# Side-chain changes at an antibody Fv interface with SufBD

Target, a SufBD protein from Synergistota (possibly a single domain): MHEIHELVAALFSKDADYAYESLGQLEALSASSNAVYGHFDDFLEMLDNENSYVRTRGFIMIVSNARWDAYCRIDENIERILRILRDPKPVVARQCIKRAPDLARCKPNLRAKLLGTLEQLLDTSYPESMQSLVHKDVSLAINRINSLP

Starting Fv: VH: QVQLLESGGKLVKPGGSLRLSCAASGFTLSEKLMIWIRQAPGKGLEWISYIRTVNDETIYADSLMGRFTISRDNAKNSLYLQMNSLRTEDTAVYYCARLLGNLSPNSKNPNPFEHWGQGTLVTVSS VL: DIVMTQSPLSLPVTPGEPASISCRSSQSPQQSPYPFIQEWYLQKPGQSPQLLIYLDSYRASGVPDRFSGSGSGTDFTLKISRVEAEDAGVYYCMQLTPDGFTFGGGTKVEIK

Computed backbone of the complex, before any changes:
């Protein structure tokens, strides 16, 4: 088992297999404790990385640690976090939209803002082949959020 | 640099009212969870209230709900505590504080930790 | 209501010796929909409290590595591996949740 700081550093790797393996280990650790949440602002900075895979990994880590966010770091940075849902790369936007219901589950007070952002994405223009897929993902995410208790 | 400066503490008679101010510099106050905490002379720390960033939701300690109101003025980058129906047991130093602003153990971010003001003394005495 | 019980209330320590302060929450994490986070503060005479430990076990910036925080659930401990004269003061634990903050009663550390 690598130390958490080593796993977080691996998320910046251009070696996709190495980064993917490390992401999986961090997700597993995040499910059982708040230790990974201590790197939250590292994940927040990843949202602005030039590498689209790094941006996606950052968002995934934020969502995976939303259950631990007693410092309300997500709330304080919600506009910056939600910008990833409008990422210029459709593959980034789609992966993040699919995880948005998990964020809404952990943050009931943010559901209205999250739904509003998702609804606005139905007006976003992407290449035609990706547009229908993004809209499908958005509709599914909205339905899942509206079904939360 | 981050600074918080409380003001407005003074001697007030029981039943009176007082508004405390906290001026923030070095950061945008509306982007942070802000807190009021007090300490009676010779006693421990007691949380009073905080204000969240989304929808400016306010939360109060149960024992103080209804008498105290937290608010902020974003144009002045300032936090306020309105205290009404003051009692002798409200005598304390009142601190404003900012919740931890950066969760990164390896960051060189200059503001990785919680900040407190120097406090302002409120004395409630007949 | 959550109560944070801190012990001991007073802790006289010889310089160079270890110190240990305990904090217990009255509410189990299993009885709450929210995660609990622990922090530790030191208040020196005439000063505002200063953060030592956040997120249960992370040292705040500039805090010497002789300070360590541990524990989970309802039981938390602050340890000082070798107490120095500058460590004198009152130590407070604090539990943070989205619904509020609760301080322990304090532990006065005195250097003999």
């Amino acid at each position: 088992m690598h130390e958490i700081h080593e796993l977080v550093a691996a998320l910046f790797s251009k070696d996709a297999d190495y980064a993917y393996e490390s992401l999986g280990q961090l997700e597993a650790l995040s499910a059982s404790s708040n230790a990974v949440y201590g790197h939250f602002d590292d994940f927040l900075e990843m949202l602005d990385n030039e590498n689209s895979y790094v941006r996606t990994r950052g968002f995934i880590m934020i969502v995976s640690n939303a259950r631990w966010d007693a410092y309300c770091r997500i709330d304080e940075n919600i506009e910056r976090i939600l910008r990833i849902l409008r990422d210029p790369k459709p593959v980034v936007a789609r992966q993040c939209i699919k995880r948005a219901p998990d964020l809404a589950r952990c943050k009931p007070n943010l559901r209205a803002k999250l739904l509003g952002t998702l609804e606005q994405l139905l007006d976003t223009s992407y290449p035609e082949s990706m547009q229908s897929l993004v809209h499908k993902d958005v509709s599914l995410a909205i339905n899942r959020i509206n079904s939360l208790p | 640099q981050v600074q918080l400066l409380e003001s407005g503490g003074k001697l007030v008679k029981p039943g009176g009212s007082l508004r405390l101010s906290c001026a923030a510099s070095g950061f945008t106050l509306s982007e942070k969870l802000m807190i009021w905490i007090r300490q009676a002379p010779g006693k421990g720390l007691e949380w009073i209230s905080y204000i969240r960033t989304v929808n400016d939701e306010t939360i109060y300690a149960d024992s103080l709900m209804g008498r105290f109101t937290i608010s902020r003025d974003n144009a002045k980058n300032s936090l306020y505590l309105q205290m009404n129906s003051l009692r002798t047991e409200d005598t304390a130093v009142y601190y404003c504080a900012r919740l931890l602003g950066n969760l990164s153990p390896n960051s060189k971010n200059p503001n990785p930790f919680e900040h407190w003001g120097q406090g302002t003394l409120v004395t409630v005495s007949s | 209501d959550i109560v944070m019980t801190q012990s001991p209330l007073s802790l006289p320590v010889t310089p160079g010796e270890p110190a240990s302060i305990s904090c217990r929450s009255s509410q189990s994490p299993q009885q709450s929909p929210y995660p609990f986070i622990q922090e530790w503060y030191l208040q020196k005479p005439g000063q505002s409290p200063q953060l030592l430990i956040y997120l249960d076990s992370y040292r705040a910036s500039g805090v010497p590595d002789r300070f360590s925080g541990s524990g989970s659930g309802t039981d938390f401990t602050l340890k000082i591996s070798r107490v120095e004269a500058e460590d004198a003061g009152v130590y407070y634990c604090m539990q943070l949740t989205p619904d509020g903050f609760t301080f322990g009663g304090g532990t006065k550390v005195e250097i003999k």

The site comprised target helix residues within S32–D42, R67–I78 and N109–K113, together with the A70–C72 loop. Binder residues carry HC (heavy chain) or LC (light chain), and unprefixed residues belong to the target. Numbering is sequential along each chain. All structures and outcomes were computed rather than measured, and real binding may differ. Each candidate was compared with the parent, the best design up to that point.

## CDR-H3 and the A70–Y71 contact

The first candidate was HC N102P + HC L103N + HC S104N + LC P35Q. HC L103 had packed against Y37, F40, Y71 and R73, with backbone hydrogen bonds to F40 and D41. HC N102 had touched D41, HC S104 had bonded to D42, and LC P35 had rested on W68. With these changes, predicted affinity fell sharply. The D42 and W68 contacts survived and HC P102 reached Y37, Y71 and R73, but HC N103 only grazed G38 and D41. Losing the leucine's aromatic packing and backbone bonds plausibly contributed.

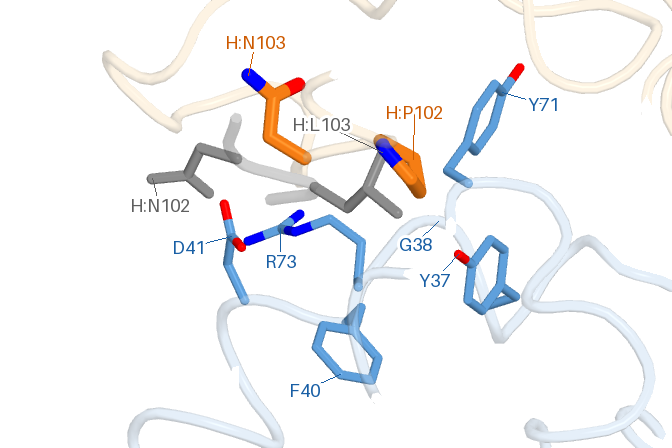
HC L103N and HC N102P beside Y37, F40, D41, Y71 and R73, with old side chains gray, new ones orange and target residues blue. Here and below, any dashes link polar atoms that lie close in one sampled model; the text counts only contacts that most of the models share.

HC N55D + LC T97S altered residues with no stable target contact. Once this variant was adopted, the binder was expected to bind more tightly, and it became the parent. LC S97 brushed A70 and LC Y58 gained packing on A35, while LC L55 lost a backbone bond to Y71. These shifts did not clearly explain the gain.

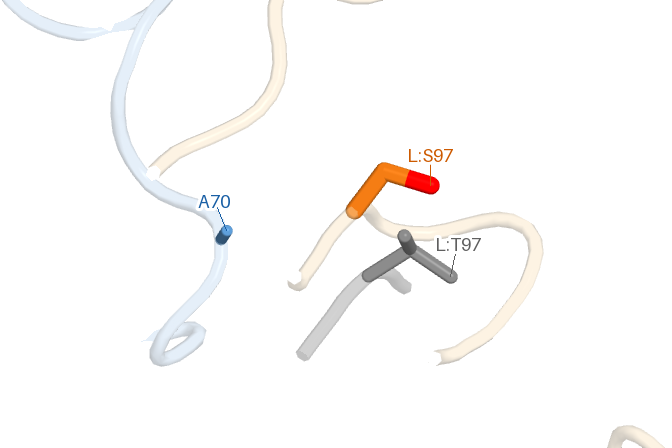
LC T97S beside A70.

Next came HC E57D + HC G101T + LC I37N + LC L96I. HC E57 had grazed N109, and the HC G101 backbone had bonded to R73. LC I37 and LC L96 had both packed on A70 and Y71, with LC I37 also meeting N34. The combination probably improved binding, according to the prediction, and was carried forward. HC T101 and LC I96 preserved their predecessors' contacts, and HC D57 made none. LC N37 traded packing for hydrogen bonds to N34 and the W68 backbone. An amide may suit these polar partners, although its effect was not isolated.

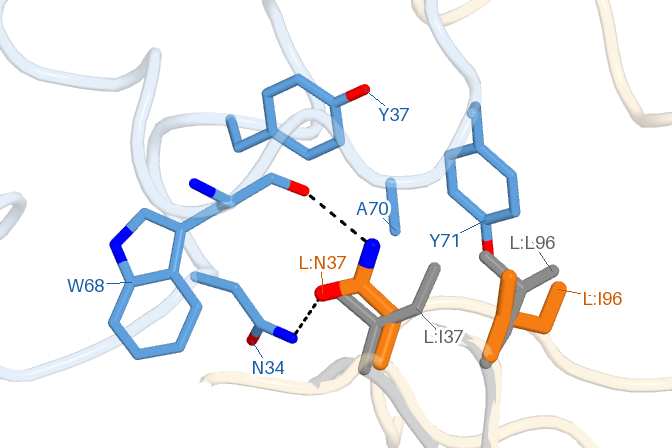
LC I37N and LC L96I with N34, Y37, W68, A70 and Y71.

In HC L99M + LC P35L + LC Y58N + LC I96L, the replaced residues had packed on Y71 (HC L99), W68 (LC P35), and A70 and Y71 (LC I96). LC Y58 had covered A35 and G38 and bonded to the A35 backbone. The modelled effect was much lower affinity, so the parent stood. The new nonpolar residues kept their contacts, and LC L35 added R67. LC N58, however, lost hold of the target, perhaps being too short to reach the helix.

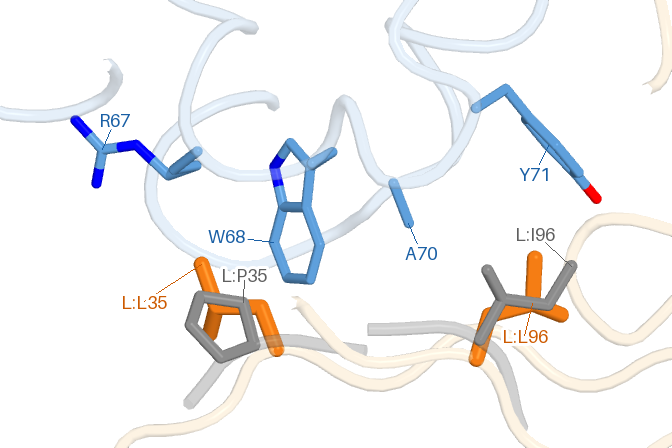
LC I96L and LC P35L with R67, W68, A70 and Y71.

## CDR-H2 and the C72–D75 edge

HC R52H + HC D57Y replaced an arginine lying against C72 and an aspartate without steady contact. A binder carrying both was predicted to lose affinity, and neither was kept. HC H52 retained C72 and added packing and a hydrogen bond at D75, while HC Y57 stayed unengaged. The contacts did not account for the decline, though arginine's charge may matter near acidic D75.

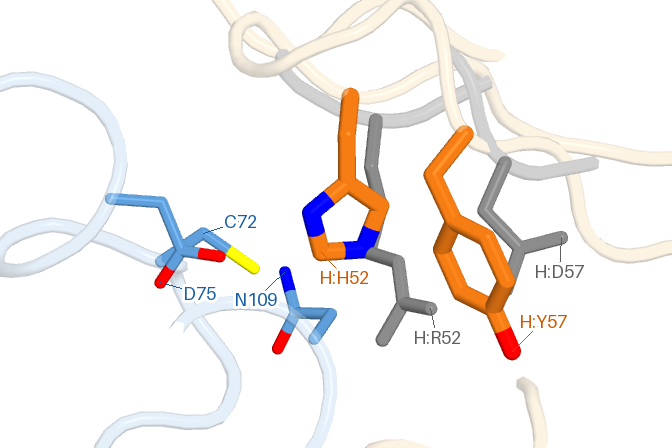
HC R52H and HC D57Y with C72, D75 and N109.

HC V54N + HC N102S changed a valine packed on D75 and L110 and an asparagine that only skimmed D41 and R73 in this parent. The variant was expected to bind much as before, and the parent was retained. HC N54 bonded to K113 and HC S102 to D41. These hydrogen bonds may merely have offset the lost packing.

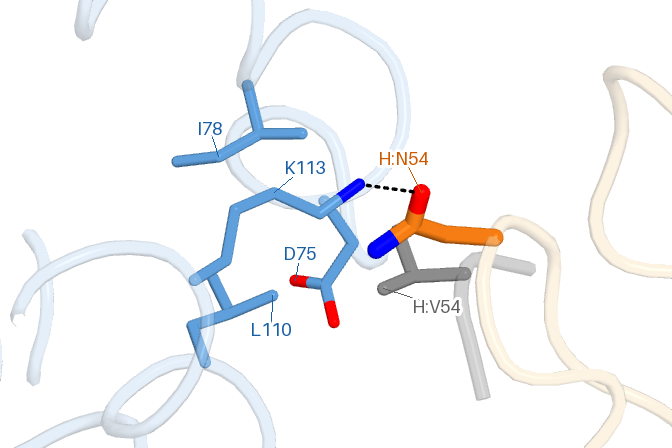
HC V54N with D75, I78, L110 and K113.

## The aromatic residues and the N34–D42 stretch

HC L100I + LC Q30L concerned residues packed on Y71 and W68, respectively. The pair probably made no difference to modelled binding and was set aside. HC I100 stayed on Y71, as might be expected of a leucine isomer. LC L30 kept W68 and added S32 without evident benefit.

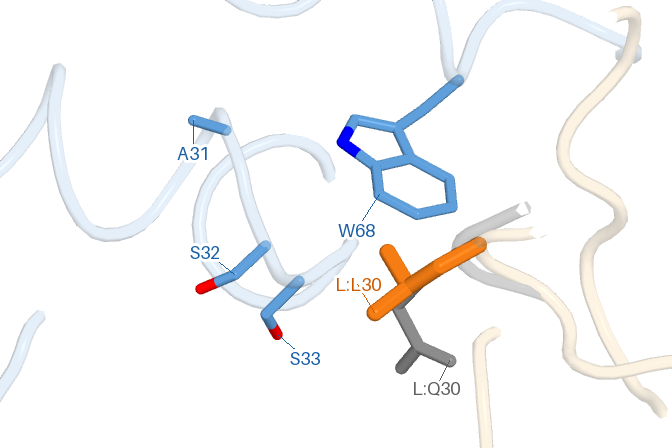
LC Q30L with A31, S32, S33 and W68.

HC K32G + LC Y58W replaced a lysine that formed a salt bridge with E76, despite nearby R73, and the tyrosine on A35 and G38. The computed effect was lower affinity, and the parent stood. HC G32 offered E76 only a backbone bond. LC W58 packed on G38 and H39 but lacked the A35 hydrogen bond. Either loss could have mattered, as could lost packing by HC V54, HC L100 and HC L103; a new salt bridge from HC R52 to D75 apparently did not compensate.

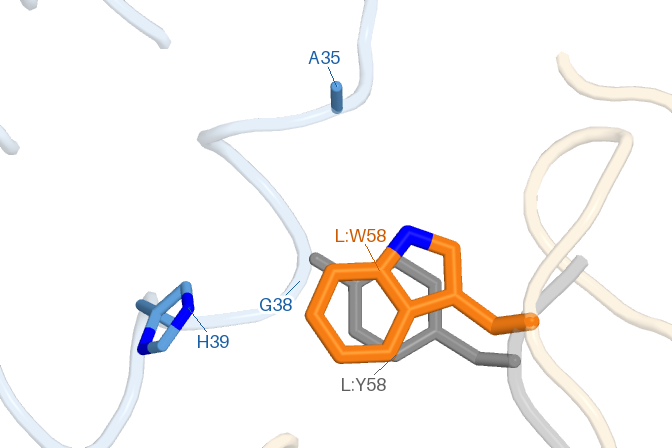
LC Y58W with A35, G38 and H39.

HC N102D + LC Y54L altered light contacts, the first with D41 and R73 and the second, from the framework, with Y71. With this pair, affinity was predicted to fall, and it was discarded. LC L54 still grazed Y71, whereas HC D102 placed a negative charge beside D41 and HC L103 lost its R73 contact. Repulsion between the carboxylates was a likely contributor.

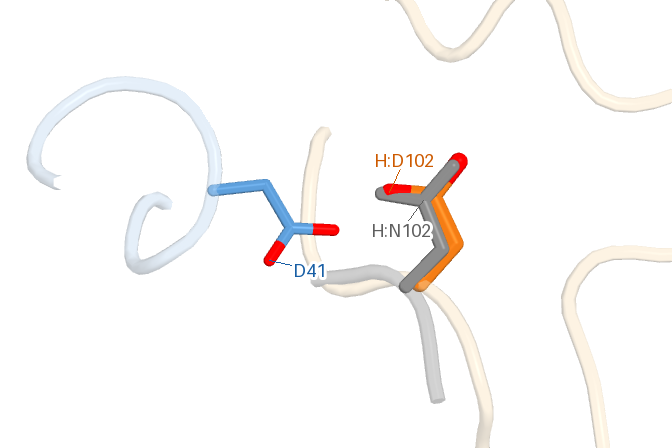
HC N102D beside D41.

HC R52T + HC L100W + LC P35N + LC F36L replaced residues packed on C72, Y71 and W68, in that order, and a phenylalanine skimming N34 and W68. This variant was expected to bind far more loosely and was not kept. LC N35 stayed on W68, but HC T52 left C72, and HC W100 abandoned Y71 for glancing contact with R73 and E76. The HC K32 salt bridge also disappeared. Tryptophan may be too bulky where leucine and isoleucine fitted.

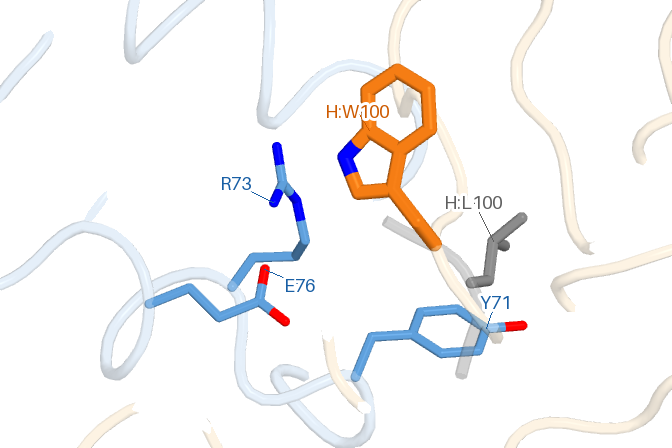
HC L100W with Y71, R73 and E76.

The next candidate was HC L100K + LC P29I + LC D56H + LC Y58R. HC L100 had packed on Y71 and LC Y58 on A35 and G38, while LC P29 and LC D56 had brushed W68 and N34, respectively. The set probably impaired binding severely, by the prediction, leaving the parent in place. HC K100 made no steady contact, and HC K32 again lost its salt bridge. LC R58 bonded to the A35 and G38 backbones but no longer packed on A35; the other contacts remained marginal. Charged side chains may have replaced this packing poorly.

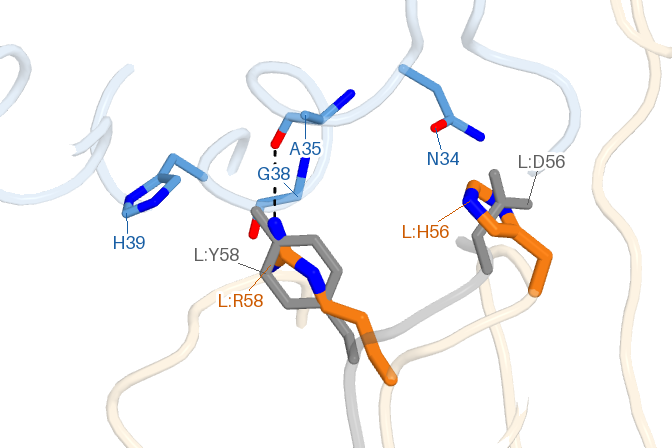
LC Y58R and LC D56H with N34, A35, G38 and H39.

## The margins of the site

HC D57Y + HC N102S revisited the unengaged aspartate and the asparagine near D41 and R73. Modelled affinity was essentially unchanged, and the parent was kept. HC S102 again bonded to D41, HC Y57 made no stable contact, and HC V54 lost L110. Since both changes now appeared tolerated, HC R52H was the likelier cause of the earlier decline with HC R52H + HC D57Y.

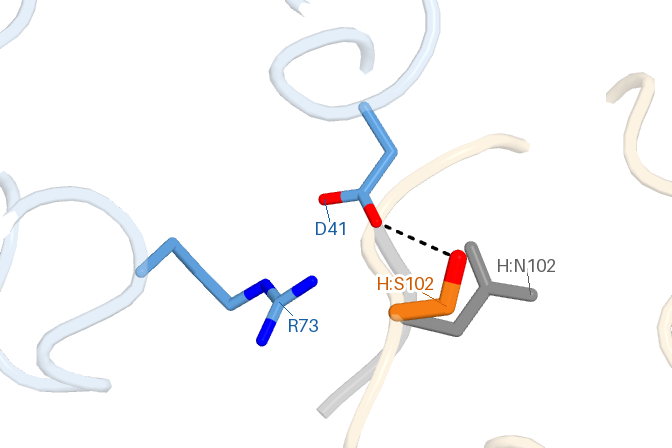
HC N102S with D41 and R73.

HC V54M + LC L55I changed the valine on D75 and L110 and a leucine against N34, Y37 and Y71. With both, affinity was predicted to hold steady, so the parent remained. HC M54 packed on L110 and K113, and LC I55 kept the leucine's partners. Comparable nonpolar coverage probably explained the similarity.

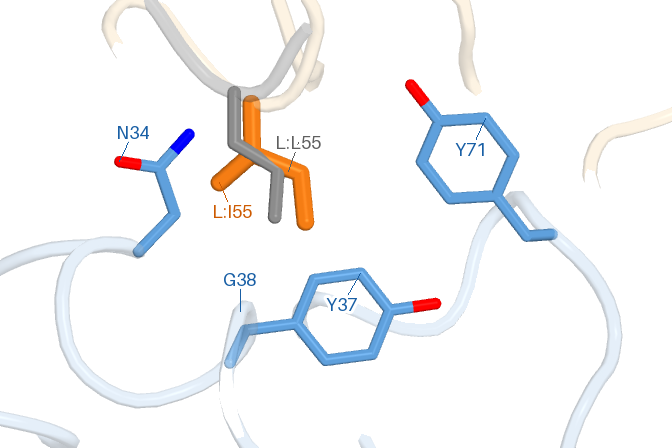
LC L55I with N34, Y37, G38 and Y71.

HC K32Q + LC F36S replaced the lysine paired with E76 and the phenylalanine near N34 and W68. The variant was expected to bind more loosely and was not adopted. Neither new residue held a steady contact, and LC L55 lost N34. As with glycine at HC 32, the result suggested that the salt bridge outweighed repulsion from R73.

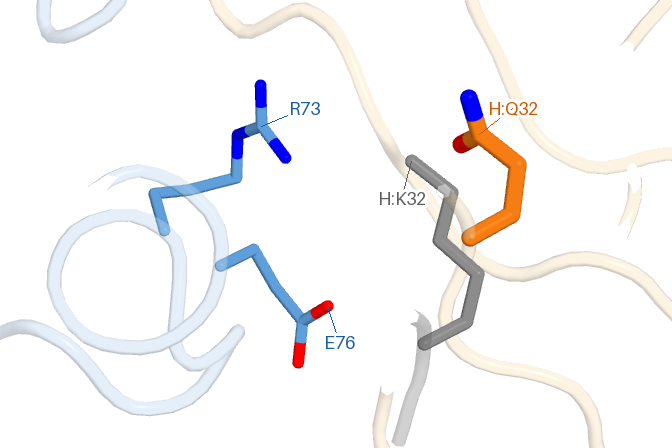
HC K32Q with R73 and E76.

## The resulting interface

The best design carried HC N55D + HC E57D + HC G101T + LC I37N + LC L96I + LC T97S. It was predicted to bind better than the starting Fv, with a confidently modelled interface.

Its sequence: VH: QVQLLESGGKLVKPGGSLRLSCAASGFTLSEKLMIWIRQAPGKGLEWISYIRTVDDDTIYADSLMGRFTISRDNAKNSLYLQMNSLRTEDTAVYYCARLLTNLSPNSKNPNPFEHWGQGTLVTVSS VL: DIVMTQSPLSLPVTPGEPASISCRSSQSPQQSPYPFNQEWYLQKPGQSPQLLIYLDSYRASGVPDRFSGSGSGTDFTLKISRVEAEDAGVYYCMQISPDGFTFGGGTKVEIK

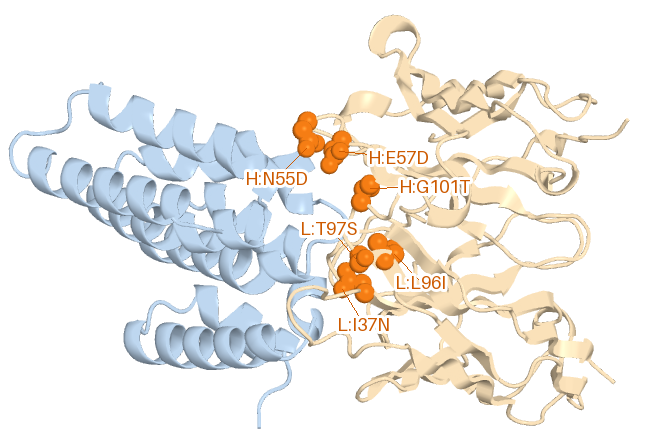
The whole final complex, with the target pale blue, the binder pale orange and side chains differing from the start as orange spheres.

Because changes came in groups, individual preferences remain inferences. The predictions favored aliphatic side chains around Y71, at HC 99, HC 100, HC 103, LC 55 and LC 96, with LC E39 hydrogen-bonding to it. Leucine at HC 103 also supported backbone bonds to F40 and D41, next to the HC S104 bond with D42. The favored polar partners were lysine at HC 32 for E76, asparagine at LC 37 for N34 and W68, and tyrosine at LC 58 for the A35 backbone. Arginine at HC 52 against C72 and proline at LC 35 against W68 were best retained, whereas HC 54 and HC 57 appeared permissive. The predictions argued against an acid at HC 102 beside D41, a bulky or charged residue at HC 100, and a short polar residue at HC 103.